The target is a DUF2007 domain-containing protein from Halovibrio.

Target sequence: MTQVVSATYNSTMQAVNAYDELISMDFPREKVFFDKDANVVKVIVPDPGQREAQEMLNRHEPVDVQITPYEE

Starting nanobody, numbered sequentially: QVQLVESGGGLAKPGGSLRLSCVATGTDFKIVLAGWYRQAPGKDRELVAEILLRGSTRYADSVKGRFTISRDDAKNAVYLQMSDLKSEDTAVYYCNILALLLGTPDDEVLDYWGQGTRVTVSS

Modelled complex:
């Protein structure tokens, strides 16, 4: 099952750092999204990758993290 | 305060090359994320390429292998090398920078946009 992990941050610097880590860690680049106006980083992952994605996003102290099903 | 000046646009033939430059000027800032966006008439603005502080890059699928983004922190400059240009690349290209303002309390990061430089690719 494919899911979207979305993290919202209190500052743009936190969001950029999370985005940079995901891009640097060989996640498929087309599966990582950064909404700089909202300070939201999203990543689309299959179930085996969900924990790793959450751990990476949580490292940067998000104010909200949501996991939703990916619409194919 | 930060100001962006784009240059390097113009007219090119299919298969040609152009190099866009974006120079950020101001005091006490650092470029955290920089990118090039483009907007063709009647279409939405789209991300073309971006480069992060650590040098990681991302490209739109339509330009992968043809365009290269780079940055020169000593000059506060961001470049887009465009090769193998196609008519579909015709657009106004905008430089976008997230700048960390130094000397301010905590994490003030502001979004700056250039005025745009036109690229036209025609036979």
């Amino acid at each position: 099952m494919t899911q979207v992990v979305s993290a919202t941050y209190n500052s743009t610097m936190q969001a950029v750092n999370a985005y940079d880590e995901l891009i640097s860690m060989d996640f498929p680049r087309e599966k990582v999204f950064f909404d700089k106006d909202a300070n939201v980083v999203k990543v689309i992952v299959p179930d085996p990758g969900q924990r790793e994605a959450q751990e990476m996003l949580n490292r940067h102290e998000p104010v909200d993290v949501q996991i939703t099903p990916y619409e194919e | 305060q930060v100001q962006l000046v784009e240059s390097g646009g113009g007219l090119a033939k299919p298969g040609g090359s152009l190099r866009l430059s974006c120079v950020a000027t101001g005091t006490d800032f650092k470029i955290v994320l920089a990118g090039w966006y483009r907007q063709a008439p009647g279409k939405d603005r789209e991300l073309v390429a971006e480069i992060l502080l650590r040098g990681s890059t991302r490209y739109a699928d339509s330009v992968k292998g043809r365009f290269t983004i780079s940055r020169d922190d000593a000059k506060n400059a961001v470049y887009l090398q465009m090769s193998d240009l196609k008519s579909e690349d015709t657009a106004v290209y905008y430089c976008n920078i997230l700048a960390l303002l130094l000397g301010t309390p905590d994490d003030e990061v502001l979004d700056y946009w250039g005025q745009g430089t036109r690229v036209t690719v025609s036979s």

All structures and binding outcomes here are a model's predictions, presumably reasonable but never measured.

The first candidate mutates the binder's V to A at position 32 in CDR1, and L to Y at 52 and R to F at 58 in CDR2. Their original contacts are unknown, because the starting design cannot be placed reliably on the target. Predicted binding strength seems lower than for the template, meaning the best design so far. The candidate's placement is also uncertain, so contacts cannot explain the loss.

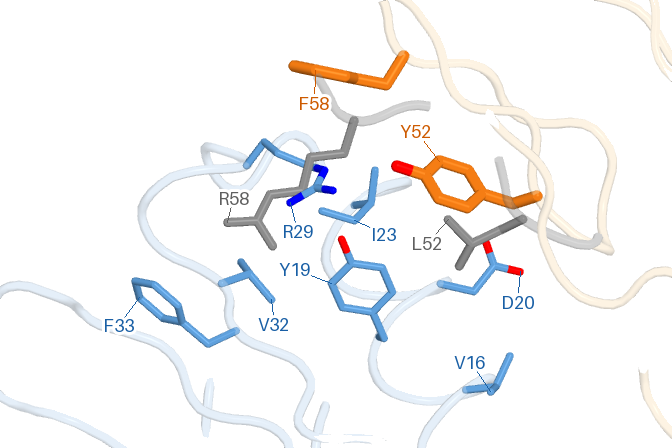
L to Y at 52 and R to F at 58 near target Y19, D20 and I23, with old side chains gray, new ones orange and target residues blue. The close-ups each come from a single predicted structure, whose polar contacts are dashed; only those that persist from model to model count as bonds in the text.

Again from the starting design, with no known contacts to go on, we have L to K at position 52, S to F at 56 in CDR2, and D to Y at 107 in CDR3. The computed result is weaker binding. No dependable binding geometry emerges to suggest why.

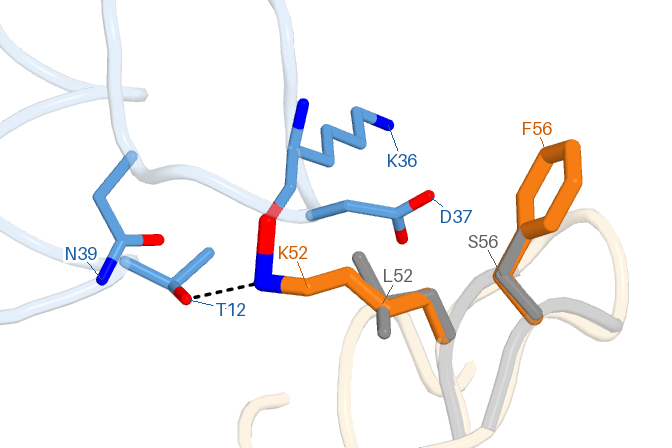
L to K at 52 and S to F at 56 near target T12, K36 and D37, with the old binder superposed on the new pose.

The next candidate combines S to A at position 56 with two CDR3 mutations, P to S at 105 and E to D at 108. If these are introduced, the predicted verdict is essentially no change. The interface remains unresolved and the template stays.

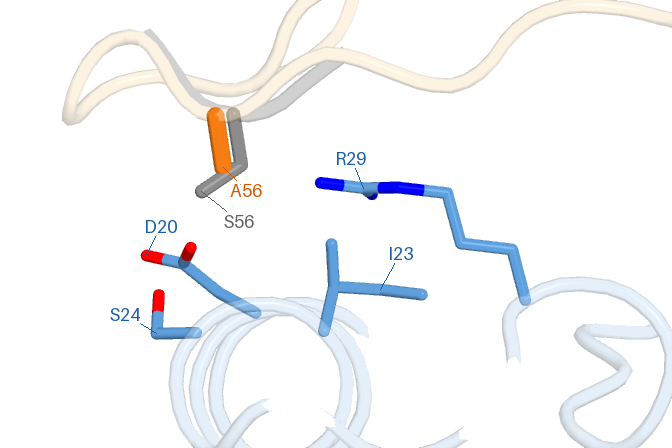
S to A at 56 near target D20, I23 and S24.

Now come S to H at position 56 and, in CDR3, T to S at 104 and D to S at 111, all with unknown original partners. I'd call this set about neutral for predicted binding, and it is not kept. The model does place this binder, with H56 against target I23, while neither new serine makes a lasting contact.

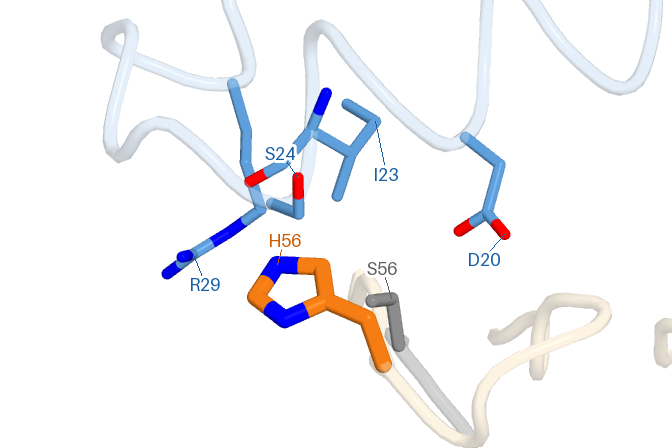
S to H at 56 near target D20, I23 and S24.

Still on the unplaced starting design, take L to Y at position 53 and R to L at 58 in CDR2, with V to P at 109 in CDR3. Relative to the template, these greatly strengthen the modelled association, and all three are carried forward. Binder Y53 lies against target M13 and V16 and hydrogen-bonds to N17. Binder L58 meets target I23, and binder P109 rests on target T12 and M13. These target residues are all helical, and the new side chains plausibly cover their exposed nonpolar surface, with proline perhaps also stiffening CDR3. This candidate cannot tell us how the credit divides.

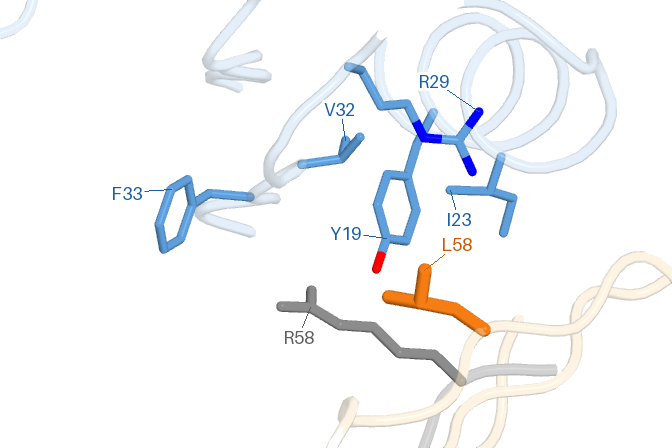
R to L at 58 near target Y19, I23 and R29.

The new template receives L to I at position 33 in CDR1, E to Y at 50 in CDR2, and N to Q at 96 in CDR3. Binder L33 touches target Y19 and F34, E50 contacts and hydrogen-bonds to target Y19, and N96 hydrogen-bonds to target K36. Predicted affinity turns out far lower. The binder no longer has a reliable placement, perhaps because this patch depends on closely fitted shapes and bond distances.

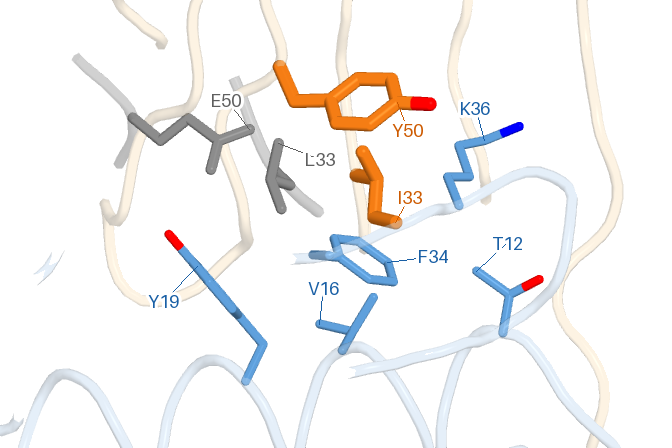
L to I at 33 and E to Y at 50 near target Y19, F34 and K36.

Next are V to W at position 32, L to Y at 52 and Y to S at 53. Binder V32 and Y53 share target M13 and V16, Y53 also bonds to target N17, and L52 touches target Y19 and D20. Modelled binding strength seems far below the template's, with no trustworthy pose. Two larger rings may crowd the helix, while serine gives up the reach of tyrosine.

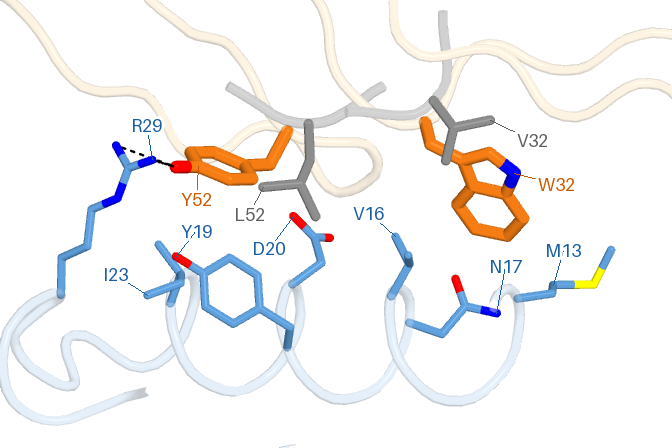
L to Y at 52 and V to W at 32 near target M13, V16, Y19 and D20.

T to V at position 57 alters a CDR2 residue that only grazes target I23. Computed binding is about unaltered, so the template stays. Valine grazes the same residue, which suggests a peripheral position. The hydrogen bond from binder N96 to target K36 disappears at no evident cost.

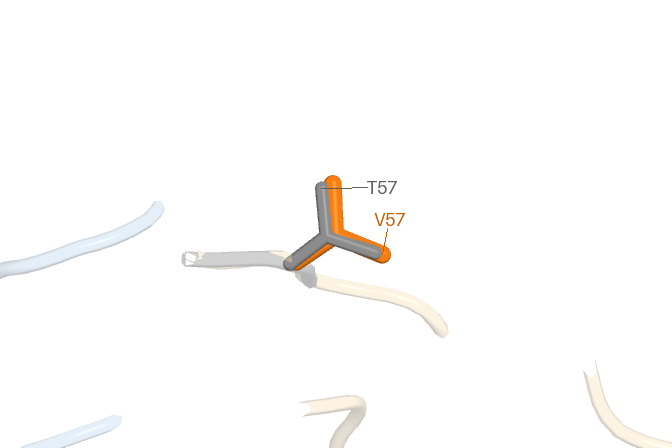
T to V at 57, with no target residue close enough to draw.

L to V at position 52 shortens the side chain lying against target Y19 and D20. If it is introduced, the predicted verdict is improvement, and this candidate becomes the template. V52 retains only target D20, and binder V32 loses target V16. These lost contacts do not explain the gain, though a smaller residue may let CDR2 settle more comfortably.

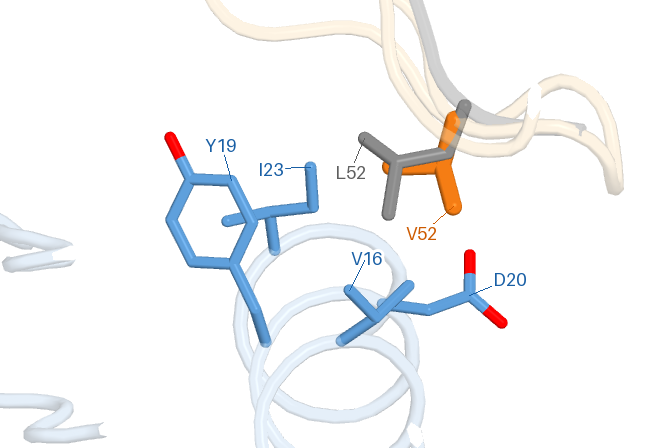
L to V at 52 near target V16, Y19 and D20.

S to H at position 56 now appears alone, replacing a serine that hydrogen-bonds to target D20 and touches I23. I'd call it roughly neutral for computed binding, and it is not adopted here. Histidine preserves both interactions and also reaches target S24, so an added contact need not bring a gain.

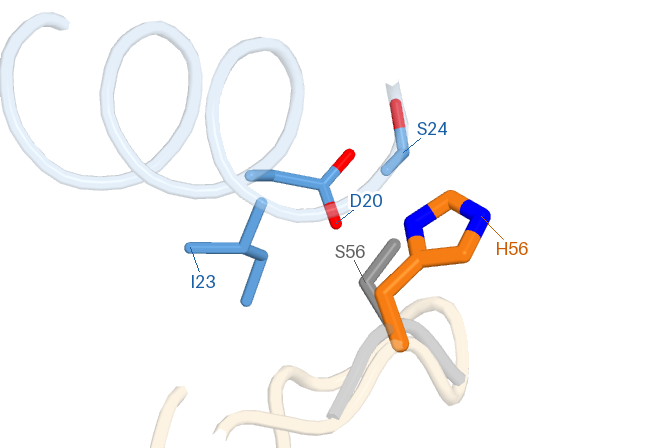
S to H at 56 beside target D20, I23 and S24.

The following candidate has V to L at position 52, Y to P at 53 and P to V at 109. On the target, the outgoing valine touches D20, the tyrosine M13, V16 and N17, and the proline T12 and M13. Relative to the template, the predicted association weakens greatly. L52 now touches target Y19, D20 and I23, V109 keeps the proline's partners, and P53 meets target V16 and D20 without bonding to N17. Some contacts appear elsewhere, but binder L33 loses target Y19 and K36, and binder framework residue Y37 loses its hydrogen bond to K36. Removing the tyrosine and shifting the interface probably outweigh the additions.

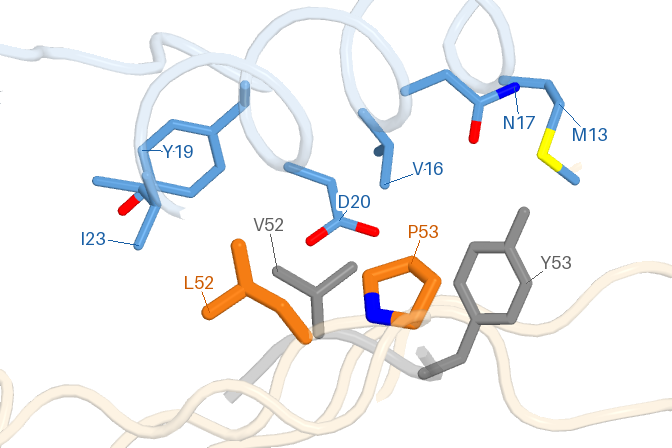
V to L at 52 and Y to P at 53 near target V16, N17, Y19 and D20.

D to S at position 111 removes a negative charge that sits near the likewise negative target D37. Predicted affinity turns out about unchanged, and the template stays. Serine finds no stable partner, and the original repulsion may be mild because water screens it.

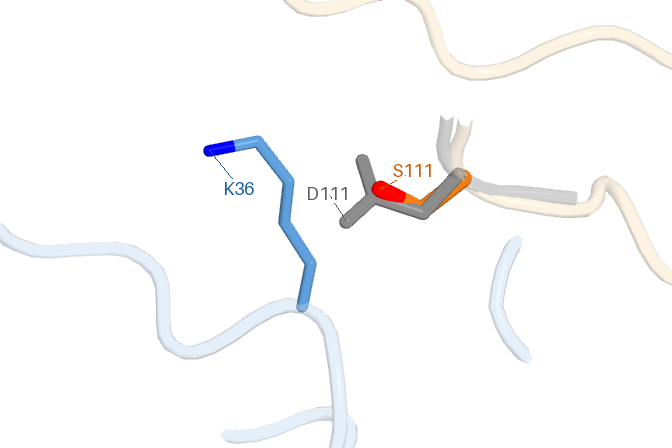
D to S at 111, shown with target K36.

Y to I at position 53 replaces the ring that touches target M13 and V16 and hydrogen-bonds to N17. Predicted binding strength seems far lower than the template's. Isoleucine makes no persistent contact, binder E50 loses its salt bridge to target K36, and binder L58 leaves target Y19. Since this mutation stands alone, it suggests that hydrophobicity is insufficient here, and that tyrosine's reach, ring or hydroxyl helps seat the wider interface.

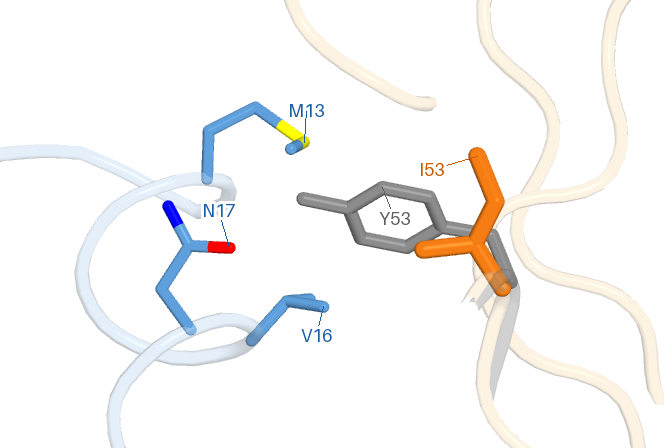
Y to I at 53 near target M13, V16 and N17.

Now consider L to I at position 33, R to N at 54 in CDR2, and P to L at 109. Binder L33 touches target Y19, F34 and K36, R54 forms a salt bridge with target D20, and P109 covers target T12 and M13. The computation gives much weaker binding and no reliable placement. Three contact sites change together, so the cause cannot be assigned.

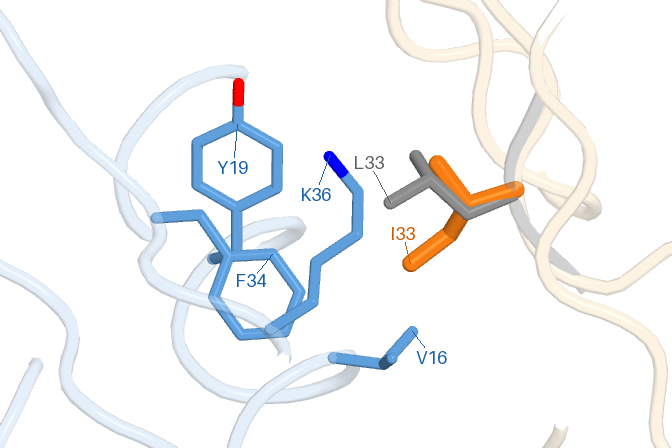
L to I at 33 near target Y19, F34 and K36, with the candidate superposed on the earlier design's pose.

Another candidate carries V to T at position 32, L to I at 33 and E to D at 50. Binder V32 touches target M13, while L33 and E50 both engage target Y19 and K36, and L33 also meets target F34. With these introduced, the expected verdict is severe impairment. The pose becomes uncertain. Aspartate may be too short for glutamate's partners, and isoleucine branches closer to the backbone than leucine. Every candidate with I33 fares much worse, although none tests it alone.

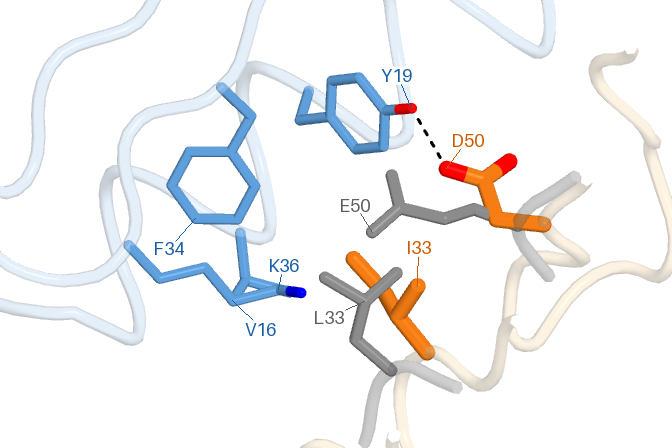
L to I at 33 and E to D at 50 near target Y19, F34 and K36.

V to T at position 32 returns with Y to A at 53 and L to I at 58. Binder V32 touches target M13, Y53 engages target M13, V16 and N17, and L58 spans target Y19 and I23. I'd call this combination a loser for predicted binding. T32 moves to target V16, the backbone of A53 bonds to target D20, and I58 keeps only target I23. Binder L33 and V52 gain helix contacts, but L33 leaves target K36, and the E50 salt bridge and S56 hydrogen bond vanish. The rearranged packing probably cannot replace these interactions and the tyrosine.

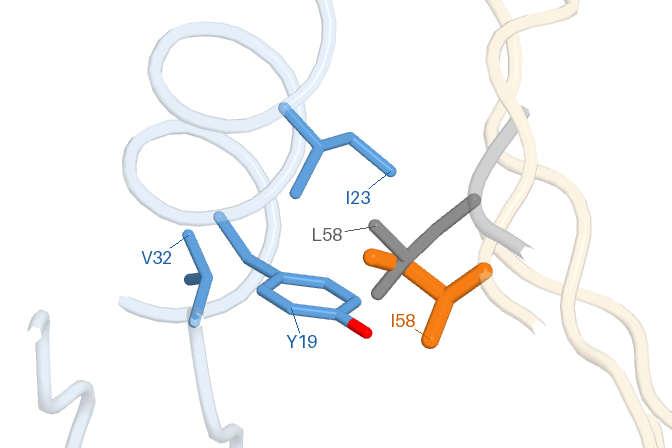
L to I at 58 near target Y19, I23 and V32.

Next come A to G at position 34 in CDR1, R to T at 54 and S to H at 56. Binder A34 has no consistent target partner, R54 pairs with the charge of target D20, and S56 bonds to that aspartate and touches target I23. Relative to the template, the modelled association strengthens, and all three are kept. T54 and H56 each touch and hydrogen-bond to target D20, H56 also meets target I23 and S24, and binder V32 regains target V16. Binder G34 makes no steady contact. Because H56 alone is neutral, the gain probably involves position 34 or 54, possibly through a closer joint fit around D20.

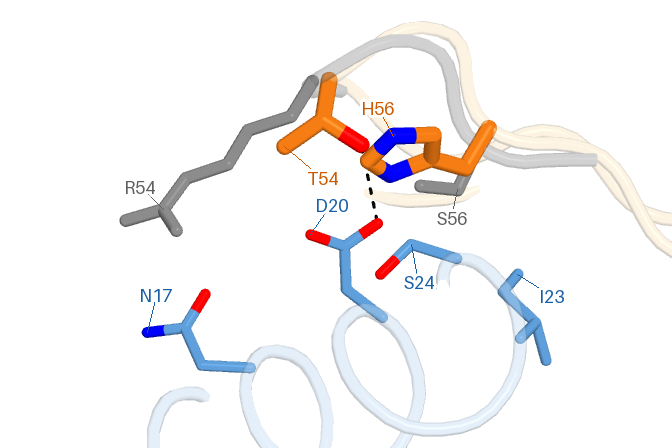
S to H at 56 and R to T at 54 near target N17, D20, I23 and S24.

This template receives E to W at position 50, Y to F at 53 and D to F at 107. Binder E50 engages target Y19 and K36, Y53 touches target V16 and bonds to N17, and D107 has no regular partner. Computed affinity turns out far lower, and the binder cannot be placed with confidence. Tryptophan adds bulk and removes a charge, and phenylalanine at 53 lacks the bonding hydroxyl. Either could contribute, as could the mutation at 107.

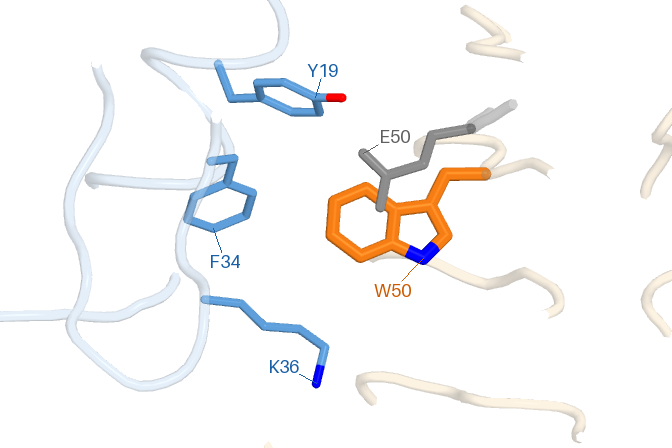
E to W at 50 near target Y19, F34 and K36.

The best design overall therefore carries A to G at 34, L to V at 52, L to Y at 53, R to T at 54, S to H at 56, R to L at 58 and V to P at 109. It is predicted to bind far better than the start, with a confidently modelled interface.

Final sequence: QVQLVESGGGLAKPGGSLRLSCVATGTDFKIVLGGWYRQAPGKDRELVAEIVYTGHTLYADSVKGRFTISRDDAKNAVYLQMSDLKSEDTAVYYCNILALLLGTPDDEPLDYWGQGTRVTVSS

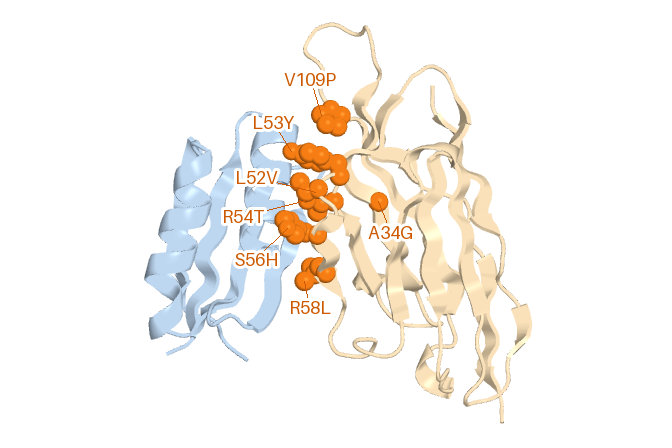
The whole final complex, with the target pale blue, the binder pale orange and side chains that differ from the start as orange spheres.

The predictions favor a binder that covers the target's helical face from T12 to I23 with nonpolar groups while hydrogen-bonding to N17 and D20. The clearest evidence is for tyrosine at binder position 53 and compact valine at 52. Support for P109 over target T12 and M13, L58 over target Y19 and I23, and the polar pair T54 and H56 around target D20 comes from combined mutations. Binder V32 adds packing against target M13 and V16, and binder E108 bonds to the backbone of target T12.

Beside that face, the favored design meets the target's Y19, F34 and K36 patch with leucines at 33 and 98, a long acidic side chain at 50, and a hydrogen bond from framework Y37. The mutations at binder 57 and 111 make little difference. The predictions argue against replacing Y53 and, with less certainty because the mutations come in groups, against bulky aromatics at binder 32, 50 or 52, isoleucine at 33, a shorter acid at 50, or giving up the proline at 109.